The target is a transposase family protein from Desulfovibrionaceae, and the sequence shown may be a single domain of it.

Target: MKDTDLYFRILGLTEPWFVEAVELDTAEGRVDIRVEHGPGVRWFCPTCGRELACRDHAEPRVWRHLDTCQFKTFLHARIPRVDCPEHGVLQVNVPWAESKARFTILMERLIIDVLTECATVTGARRILRITWDEAWGVMERAVRRGRERKQSNPSRYLGVDEKAFRKGTTM

Starting binder, a nanobody: QVQLQESGGGLVQAGGSLRLSCVASGRILSTNIAVWFRQAPGKERKFVAAISNYGDDYAESVKGRFTISRDNAKNTVHLQMNSLKPEDTAVYYCHSLDFAAGEIYWGKGTQVTVSS

Here is the predicted structure of the unmutated complex.
Amino acid sequence: MKDTDLYFRILGLTEPWFVEAVELDTAEGRVDIRVEHGPGVRWFCPTCGRELACRDHAEPRVWRHLDTCQFKTFLHARIPRVDCPEHGVLQVNVPWAESKARFTILMERLIIDVLTECATVTGARRILRITWDEAWGVMERAVRRGRERKQSNPSRYLGVDEKAFRKGTTM
Amino acid sequence: QVQLQESGGGLVQAGGSLRLSCVASGRILSTNIAVWFRQAPGKERKFVAAISNYGDDYAESVKGRFTISRDNAKNTVHLQMNSLKPEDTAVYYCHSLDFAAGEIYWGKGTQVTVSS
């Protein structure tokens, strides 16, 4: 199995996304994965969902993903931008991360889970090998997401992130 | 609505001490994590210290010099800052998250200036 095929599967990617390259640096203890998309793909306005052609791409971005064994894993991509007639030039949504996030969705979920089970943010961040500010930033984002869901659909909000630090018990 | 108010900032010589206070209009500081952040001009906001029911935590740059504490009777959190250095110069912010209520609280900040 090629390394690109392996990461395509374990990242849970689907068309139009594919893994172009995987680079292992054993000395620096990291894996860098470049994700790209095929030509001629149509995208969706993140605000209204209108189907649009690719206008261009944003600058390359990097997301920290779940570790590969002992190696930190980084996802690299250039997010397509669309020119929505109503909302202007916007980056599209990608399946692995929320807008403006520095971590993949799966990594943020792990961070929240570890913070829920650890007695202190410092202990959790050492296990995760992130900074205190990064750990807290993920938690603040989780609270903000919960607030937005309550405002738009308050009767259905049951997010795990809303209860992460309150007691450190079941949710 | 709950608000946070910092006090105790000022100008101090290197090696000196200051005691910051953060008072909340509600009981959020005694039931949630309370955090001090600081922001130097042109820099991003950085963690300084935090206190919760599980204990306290500090940034490495302030360990042994700063002590966070809280006074539940006064709904107040303090930051005792000793052996101050010029690099401690920043606006200091009191902060808390209430996960159950889904609320984010920030104070307006208090300036700390450490002269060499």

Every structure and every verdict on binding below is computed from a modelled interface, not measured at the bench. Residues are numbered sequentially along each chain as shown, not by an antibody scheme.

The first design changes one residue in CDR3 of the starting nanobody, A100->H. It swaps a small nonpolar side chain for a larger aromatic one that can also hydrogen bond. The model does not settle on a placement for the starting binder, so no contacts can be assigned to A100. Predicted affinity is essentially unchanged, and the starting nanobody remains the current lead. H100 has no dependable contacts either, so the structure offers no explanation.

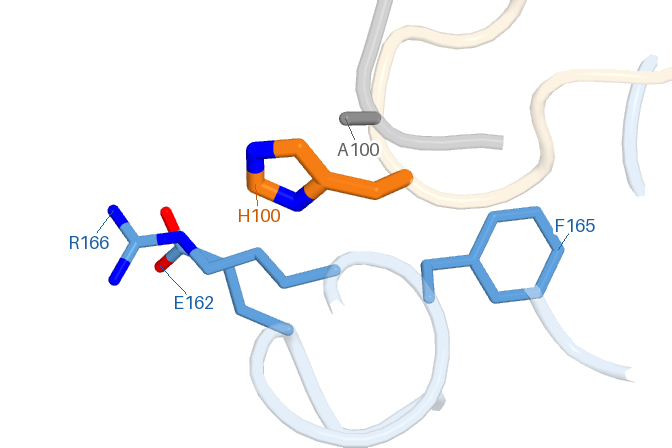
A100->H in close-up, with the old side chain in gray, the new one in orange, and target residues E162, F165 and R166 in blue. Here and below, any dashes link polar atoms that lie close in one sampled model; the text goes by what most predictions agree on, which may be fewer bonds.

The next design makes two replacements in the current lead: D57->W in CDR2 and F99->L in CDR3. The first trades an acidic side chain for a large aromatic one, and the second trades an aromatic ring for a smaller aliphatic group. Neither original residue has a contact that can be trusted. The pair is predicted to weaken binding, so the current lead stays. The new side chains are no better placed, and the loss cannot be assigned to either one.

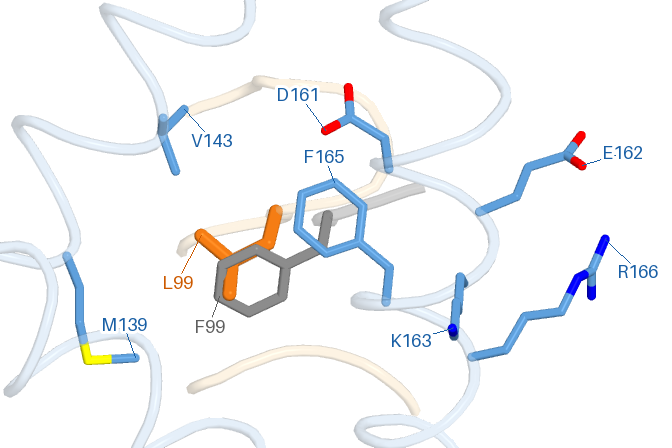
F99->L in close-up, near target residues M139, V143, D161, E162, K163, F165 and R166.

G55->D comes next, in CDR2. Glycine has no side chain to offer, while aspartate brings a negative charge. As before, the contacts of G55 are undefined. In silico the design neither outperforms nor underperforms the current lead, which is kept. D55 gains no reliable contact, so the added charge has no visible role here.

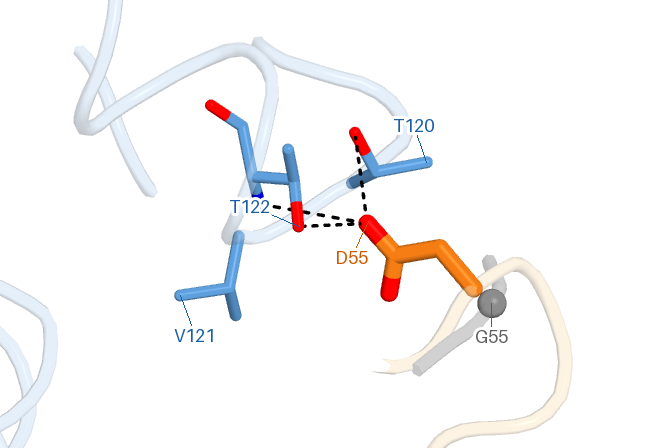
G55->D in close-up, with the old binder laid onto the new pose and target residues T120, V121 and T122 drawn.

The following design combines G55->D with a second CDR2 replacement, S52->E, which turns a short polar side chain into a longer, acidic one. Neither S52 nor G55 has assignable contacts beforehand. The pair is predicted to strengthen binding and becomes the current lead. The binder now has a placement that can be read. E52 rests against the target's T120 and V121, and its side chain hydrogen bonds to the backbone of V121 and T122 and to the T122 side chain. D55 lies against T122. Since G55->D alone changed nothing, E52 is probably needed for the gain, though S52->E was not tried alone.

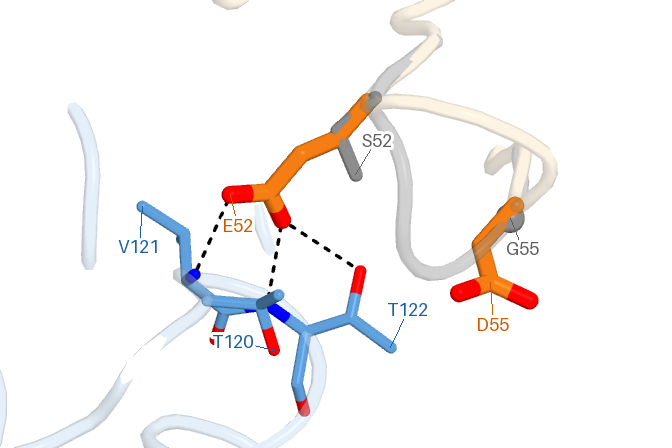
S52->E and G55->D in close-up, with the old binder laid onto the new pose and target residues T120, V121 and T122 drawn.

In CDR3, A101->L enlarges a nonpolar side chain that has no lasting contact with the target. The design is predicted to bind about as well as the current lead, which does not change. L101 also finds no lasting contact. Elsewhere, the binder's D55 picks up a salt bridge with the target's R126, but this brings no computed benefit. Extra bulk at 101 seems to be of little use because the side chain does not reach the target.

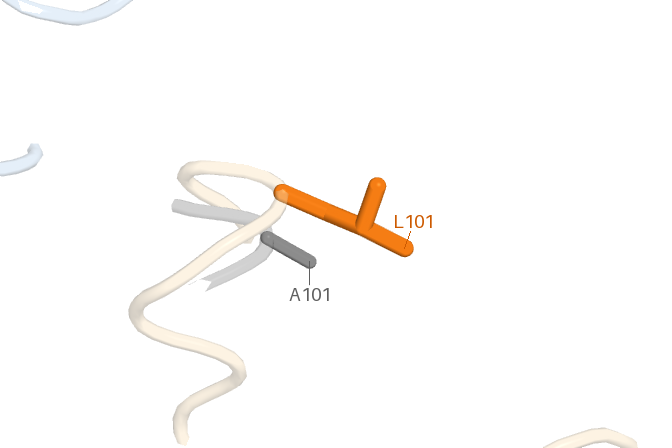
A101->L in close-up, with the old binder laid onto the new pose and no target residue close enough to be drawn.

Four replacements arrive together in the next design: Y54->G and D56->T in CDR2, and L97->I and A100->H in CDR3. Of the original residues, only L97 has steady contacts, lying against the target's W136 and M139. The set is computed to be favorable, and all four replacements are carried into the new current lead. I97 keeps both contacts and adds V143, while H100 now rests against T116. G54 and T56 remain without steady contacts. The added CDR3 contacts may contribute, but the gain belongs to the set and cannot be divided among its members.

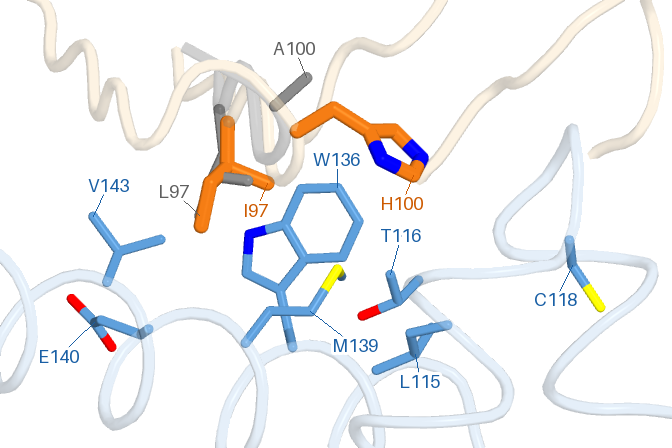
L97->I and A100->H in close-up, near target residues L115, T116, C118, W136, M139, E140 and V143.

Two CDR2 replacements follow, A50->H and D57->E. A50 sits against the target's W132. D57 also touches W132 and forms a salt bridge with R125. The design underperforms in silico, and the current lead is retained. H50 keeps its contact with W132, but E57 only grazes R125 and W132. D55 loses T122, and the backbone hydrogen bond from G102 to R147 disappears, while I104 gains contact with R144. The weakened charge pairing at R125 is a plausible cause, although A50->H may share the blame.

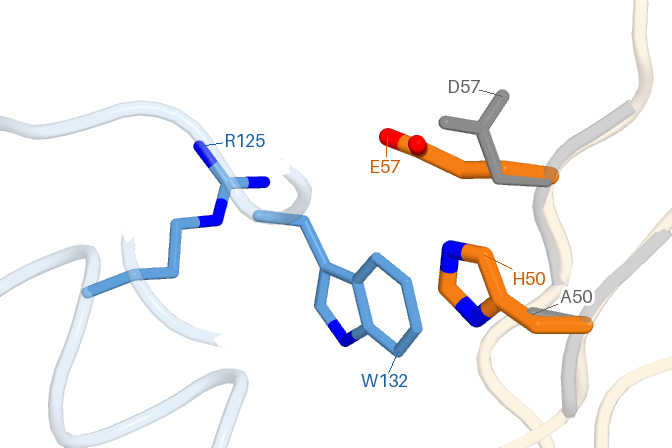
D57->E and A50->H in close-up, with the old binder laid onto the new pose and target residues R125 and W132 drawn.

The next design puts proline at two CDR3 positions, F99->P and I104->P. F99 lies against the target's L115, T116 and M139, and I104 against V143. Predicted affinity falls sharply, and the current lead stands. The model no longer finds a dependable placement, so neither proline has contacts to report. Proline is smaller than phenylalanine and restricts the backbone, which may disrupt this loop, but the two replacements are not separated.

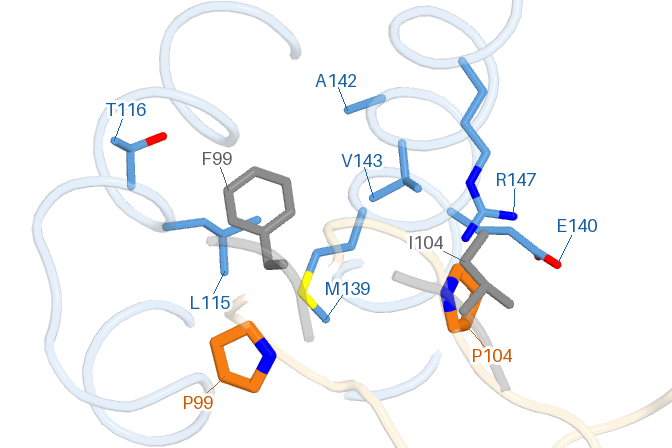
F99->P and I104->P in close-up, with the variant laid onto the earlier design's pose and target residues L115, T116, M139, E140, A142, V143 and R147 drawn.

In CDR1, I33->P replaces one nonpolar side chain with a more compact, cyclic one. I33 rests against the target's W136. This single replacement yields a predicted gain and is carried forward in the new current lead. P33 touches both W132 and W136, and I104 gains contact with R144. A compact nonpolar ring appears to suit this pair of tryptophans.

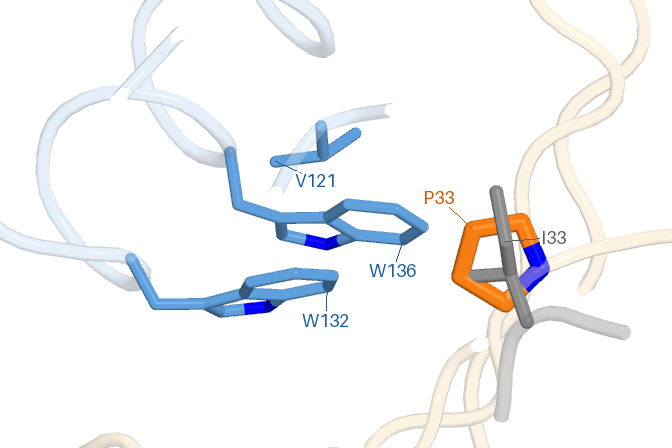
I33->P in close-up, near target residues V121, W132 and W136.

D98->Y then replaces an acidic CDR3 residue with an aromatic one. D98 has no steady contact with the target. The replacement is computed to be unfavorable, and the current lead is unchanged. Y98 makes no steady contact of its own, but nearby E103 loses its salt bridge with the target's R147, and I104 loses R144. The harm therefore looks indirect, passing through neighboring CDR3 residues.

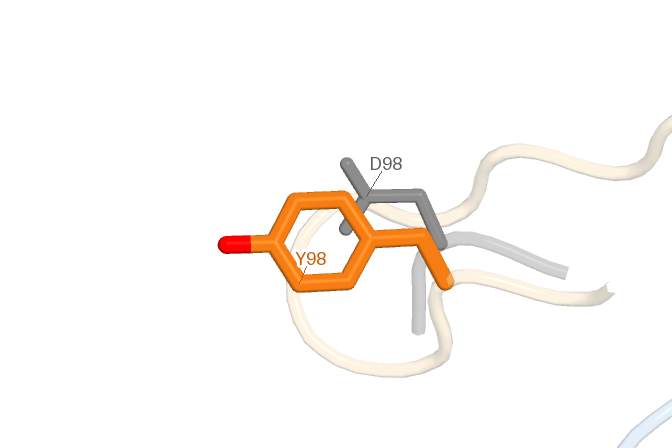
D98->Y in close-up, with no target residue close enough to be drawn.

A broader CDR3 design combines S96->E, F99->S, G102->S and I104->P. S96 only brushes the target's W136. F99 lies against L115, T116, M139 and V143, the backbone of G102 hydrogen bonds to R147, and I104 covers V143, R144 and R147. The result is a large predicted loss, and none of the four is kept. The binder shifts on the target. S102 touches R147, but E96, S99 and P104 have no steady contacts. P33 trades W136 for V121, I97 loses E140, and H100 loses T116. Losing the nonpolar contacts of F99 and I104 probably matters, but the design does not isolate either one.

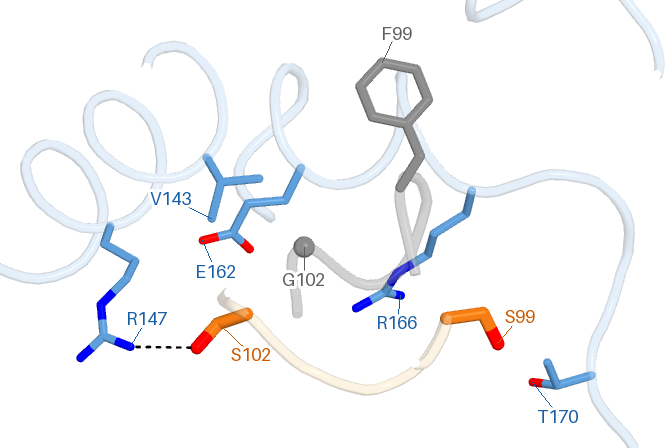
F99->S and G102->S in close-up, with the old binder laid onto the new pose and target residues V143, R147, E162, R166 and T170 drawn.

The next four replacements are V35->L in CDR1 and I97->L, F99->L and I104->G in CDR3. V35 sits against the target's W136, and I97 against W136, M139 and E140. F99 and I104 have the same contacts as in the current lead described above. This design is predicted to weaken binding, and the current lead holds. The binder shifts again. L35 reaches both W132 and W136, and L97 keeps W136 and M139, but L99 merely grazes R166 and G104 grazes G168 and T169. D57 gains a hydrogen bond to the backbone of W132, and W106 meets W136, while P33 loses W136 and H100 loses T116. The new contacts evidently do not compensate for those lost, with the smaller residues at 99 and 104 as likely contributors.

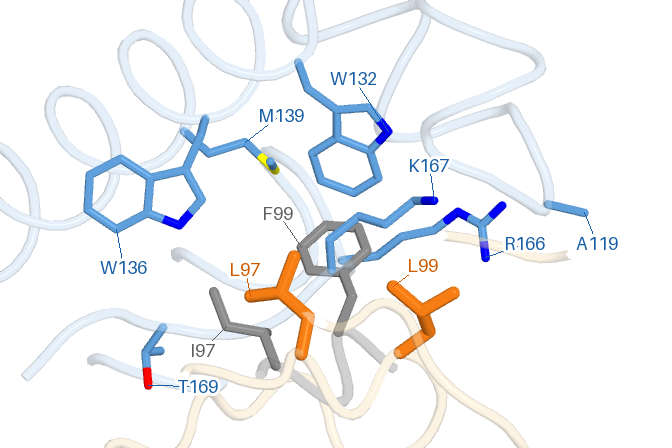
F99->L and I97->L in close-up, with the old binder laid onto the new pose and target residues A119, W132, W136, M139, R166, K167 and T169 drawn.

I28->S in CDR1 is paired with A101->L in CDR3. Neither original residue has a steady contact with the target. The pair brings a predicted loss, leaving the current lead in place. S28 and L101 make no steady contacts, yet the G102 backbone hydrogen bond and the E103 salt bridge, both to the target's R147, are gone. A101->L was neutral in an earlier lead, so I28->S or the combination is suspect, though the contacts do not show how.

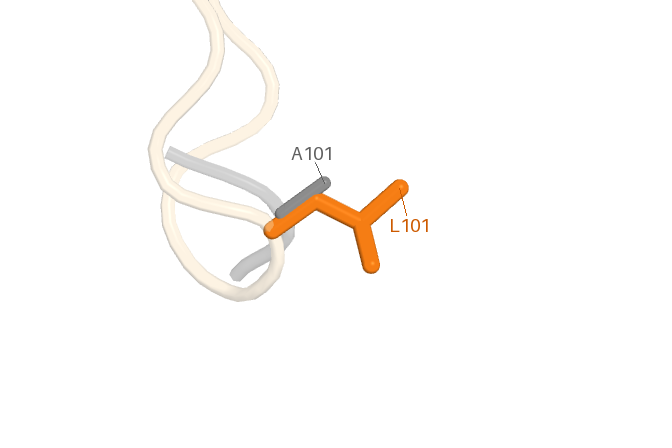
A101->L in close-up, with no target residue close enough to be drawn.

D55->N removes a negative charge from CDR2 while nearly preserving the side chain's size. D55 lies against the target's T122. The computed result is level with the current lead, which is retained. N55 keeps the same contact, suggesting that the charge is not essential here.

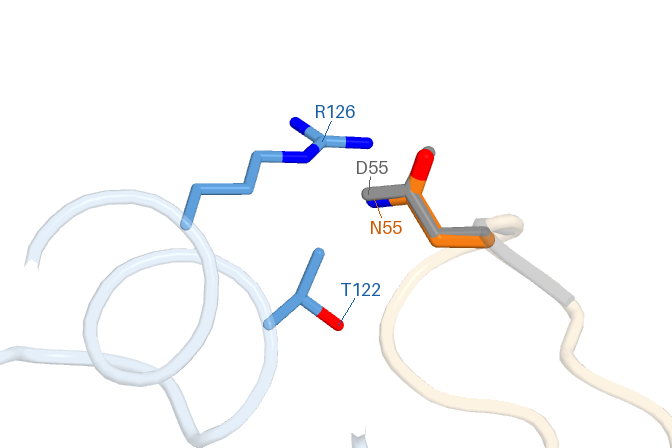
D55->N in close-up, near target residues T122 and R126.

D55->N is next joined by N53->H, also in CDR2. N53 just grazes the target's T120, and D55 touches T122 as before. Predicted affinity again holds steady, and the current lead is not replaced. H53 still only grazes T120, N55 still meets T122, and F99 gains V160. Position 53 seems too lightly engaged for this larger ring to matter.

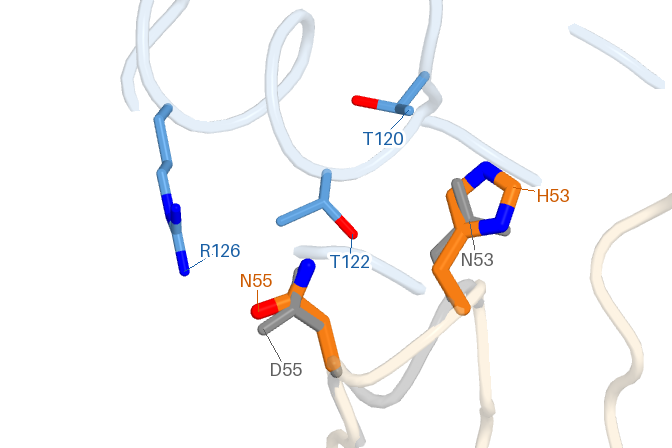
D55->N and N53->H in close-up, near target residues T120, T122 and R126.

E52->F exchanges an acidic CDR2 side chain for an aromatic one. E52 touches the target's T120, V121 and W132, and its side chain hydrogen bonds to the backbone of V121 and T122 and to the T122 side chain. The replacement is computed to be strongly unfavorable, so E52 stays. F52 only grazes V121. Phenylalanine's side chain cannot form those hydrogen bonds, which probably explains much of the loss.

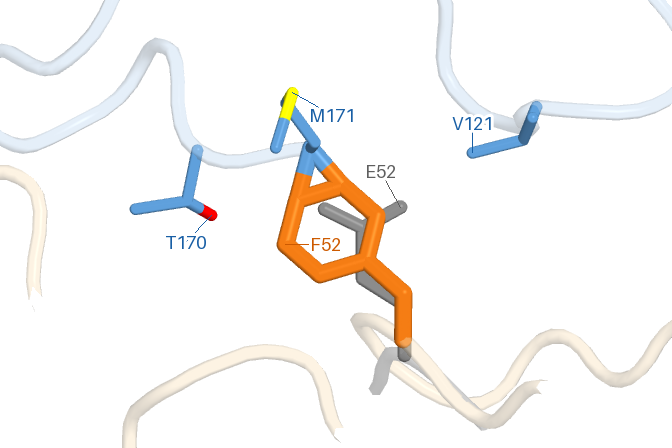
E52->F in close-up, with the old binder laid onto the new pose and target residues V121, T170 and M171 drawn.

The overall best is the design that introduced I33->P, which also carries S52->E, Y54->G, G55->D, D56->T, L97->I and A100->H. It is predicted to bind far better than the starting nanobody, though the model's confidence in its interface is only moderate.

Final binder: QVQLQESGGGLVQAGGSLRLSCVASGRILSTNPAVWFRQAPGKERKFVAAIENGDTDYAESVKGRFTISRDNAKNTVHLQMNSLKPEDTAVYYCHSIDFHAGEIYWGKGTQVTVSS

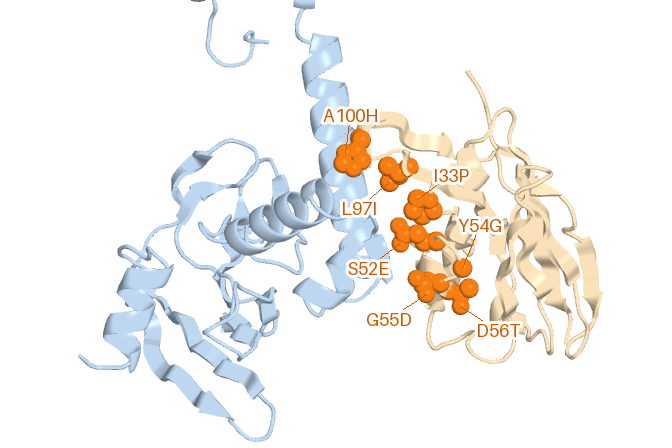
The whole final complex, with the target in pale blue, the binder in pale orange, and the side chains that differ from the start shown as orange spheres.

For this target, the predictions favor a binder that joins a nonpolar core to a few well-placed polar contacts. The clearest polar position is 52, where glutamate hydrogen bonds around V121 and T122 and phenylalanine fares far worse. Position 55 is more tolerant: aspartate and asparagine are predicted to perform alike. At 57, aspartate pairs with R125. Tryptophan and glutamate there both appeared in weaker designs, but each time alongside another replacement.

The target's W132 and W136 favor compact nonpolar neighbors. Proline at 33 is the best supported, having outperformed isoleucine on its own. V35 and A50 also serve this surface, as do the untested framework residues F37 and F47. Isoleucine at 97 fits beside W136 and M139, but its advantage over leucine was never isolated.

Deeper in CDR3, the predictions favor keeping phenylalanine at 99, against L115, T116, M139 and V143, and isoleucine at 104, against V143, R144 and R147. Every design that replaced either one scored worse, though always in combination. H100 adds contact with T116, but its separate value is unproven. The G102 backbone and the acidic E103 both engage R147, and losing these links accompanies some of the weaker designs.

What to avoid, then, is a side chain at 52 that cannot hydrogen bond, and small or loop-restricting residues at 99 and 104. Residues without direct contacts also deserve care: D98->Y was predicted to be harmful without touching the target, while added bulk at 101 brought no gain.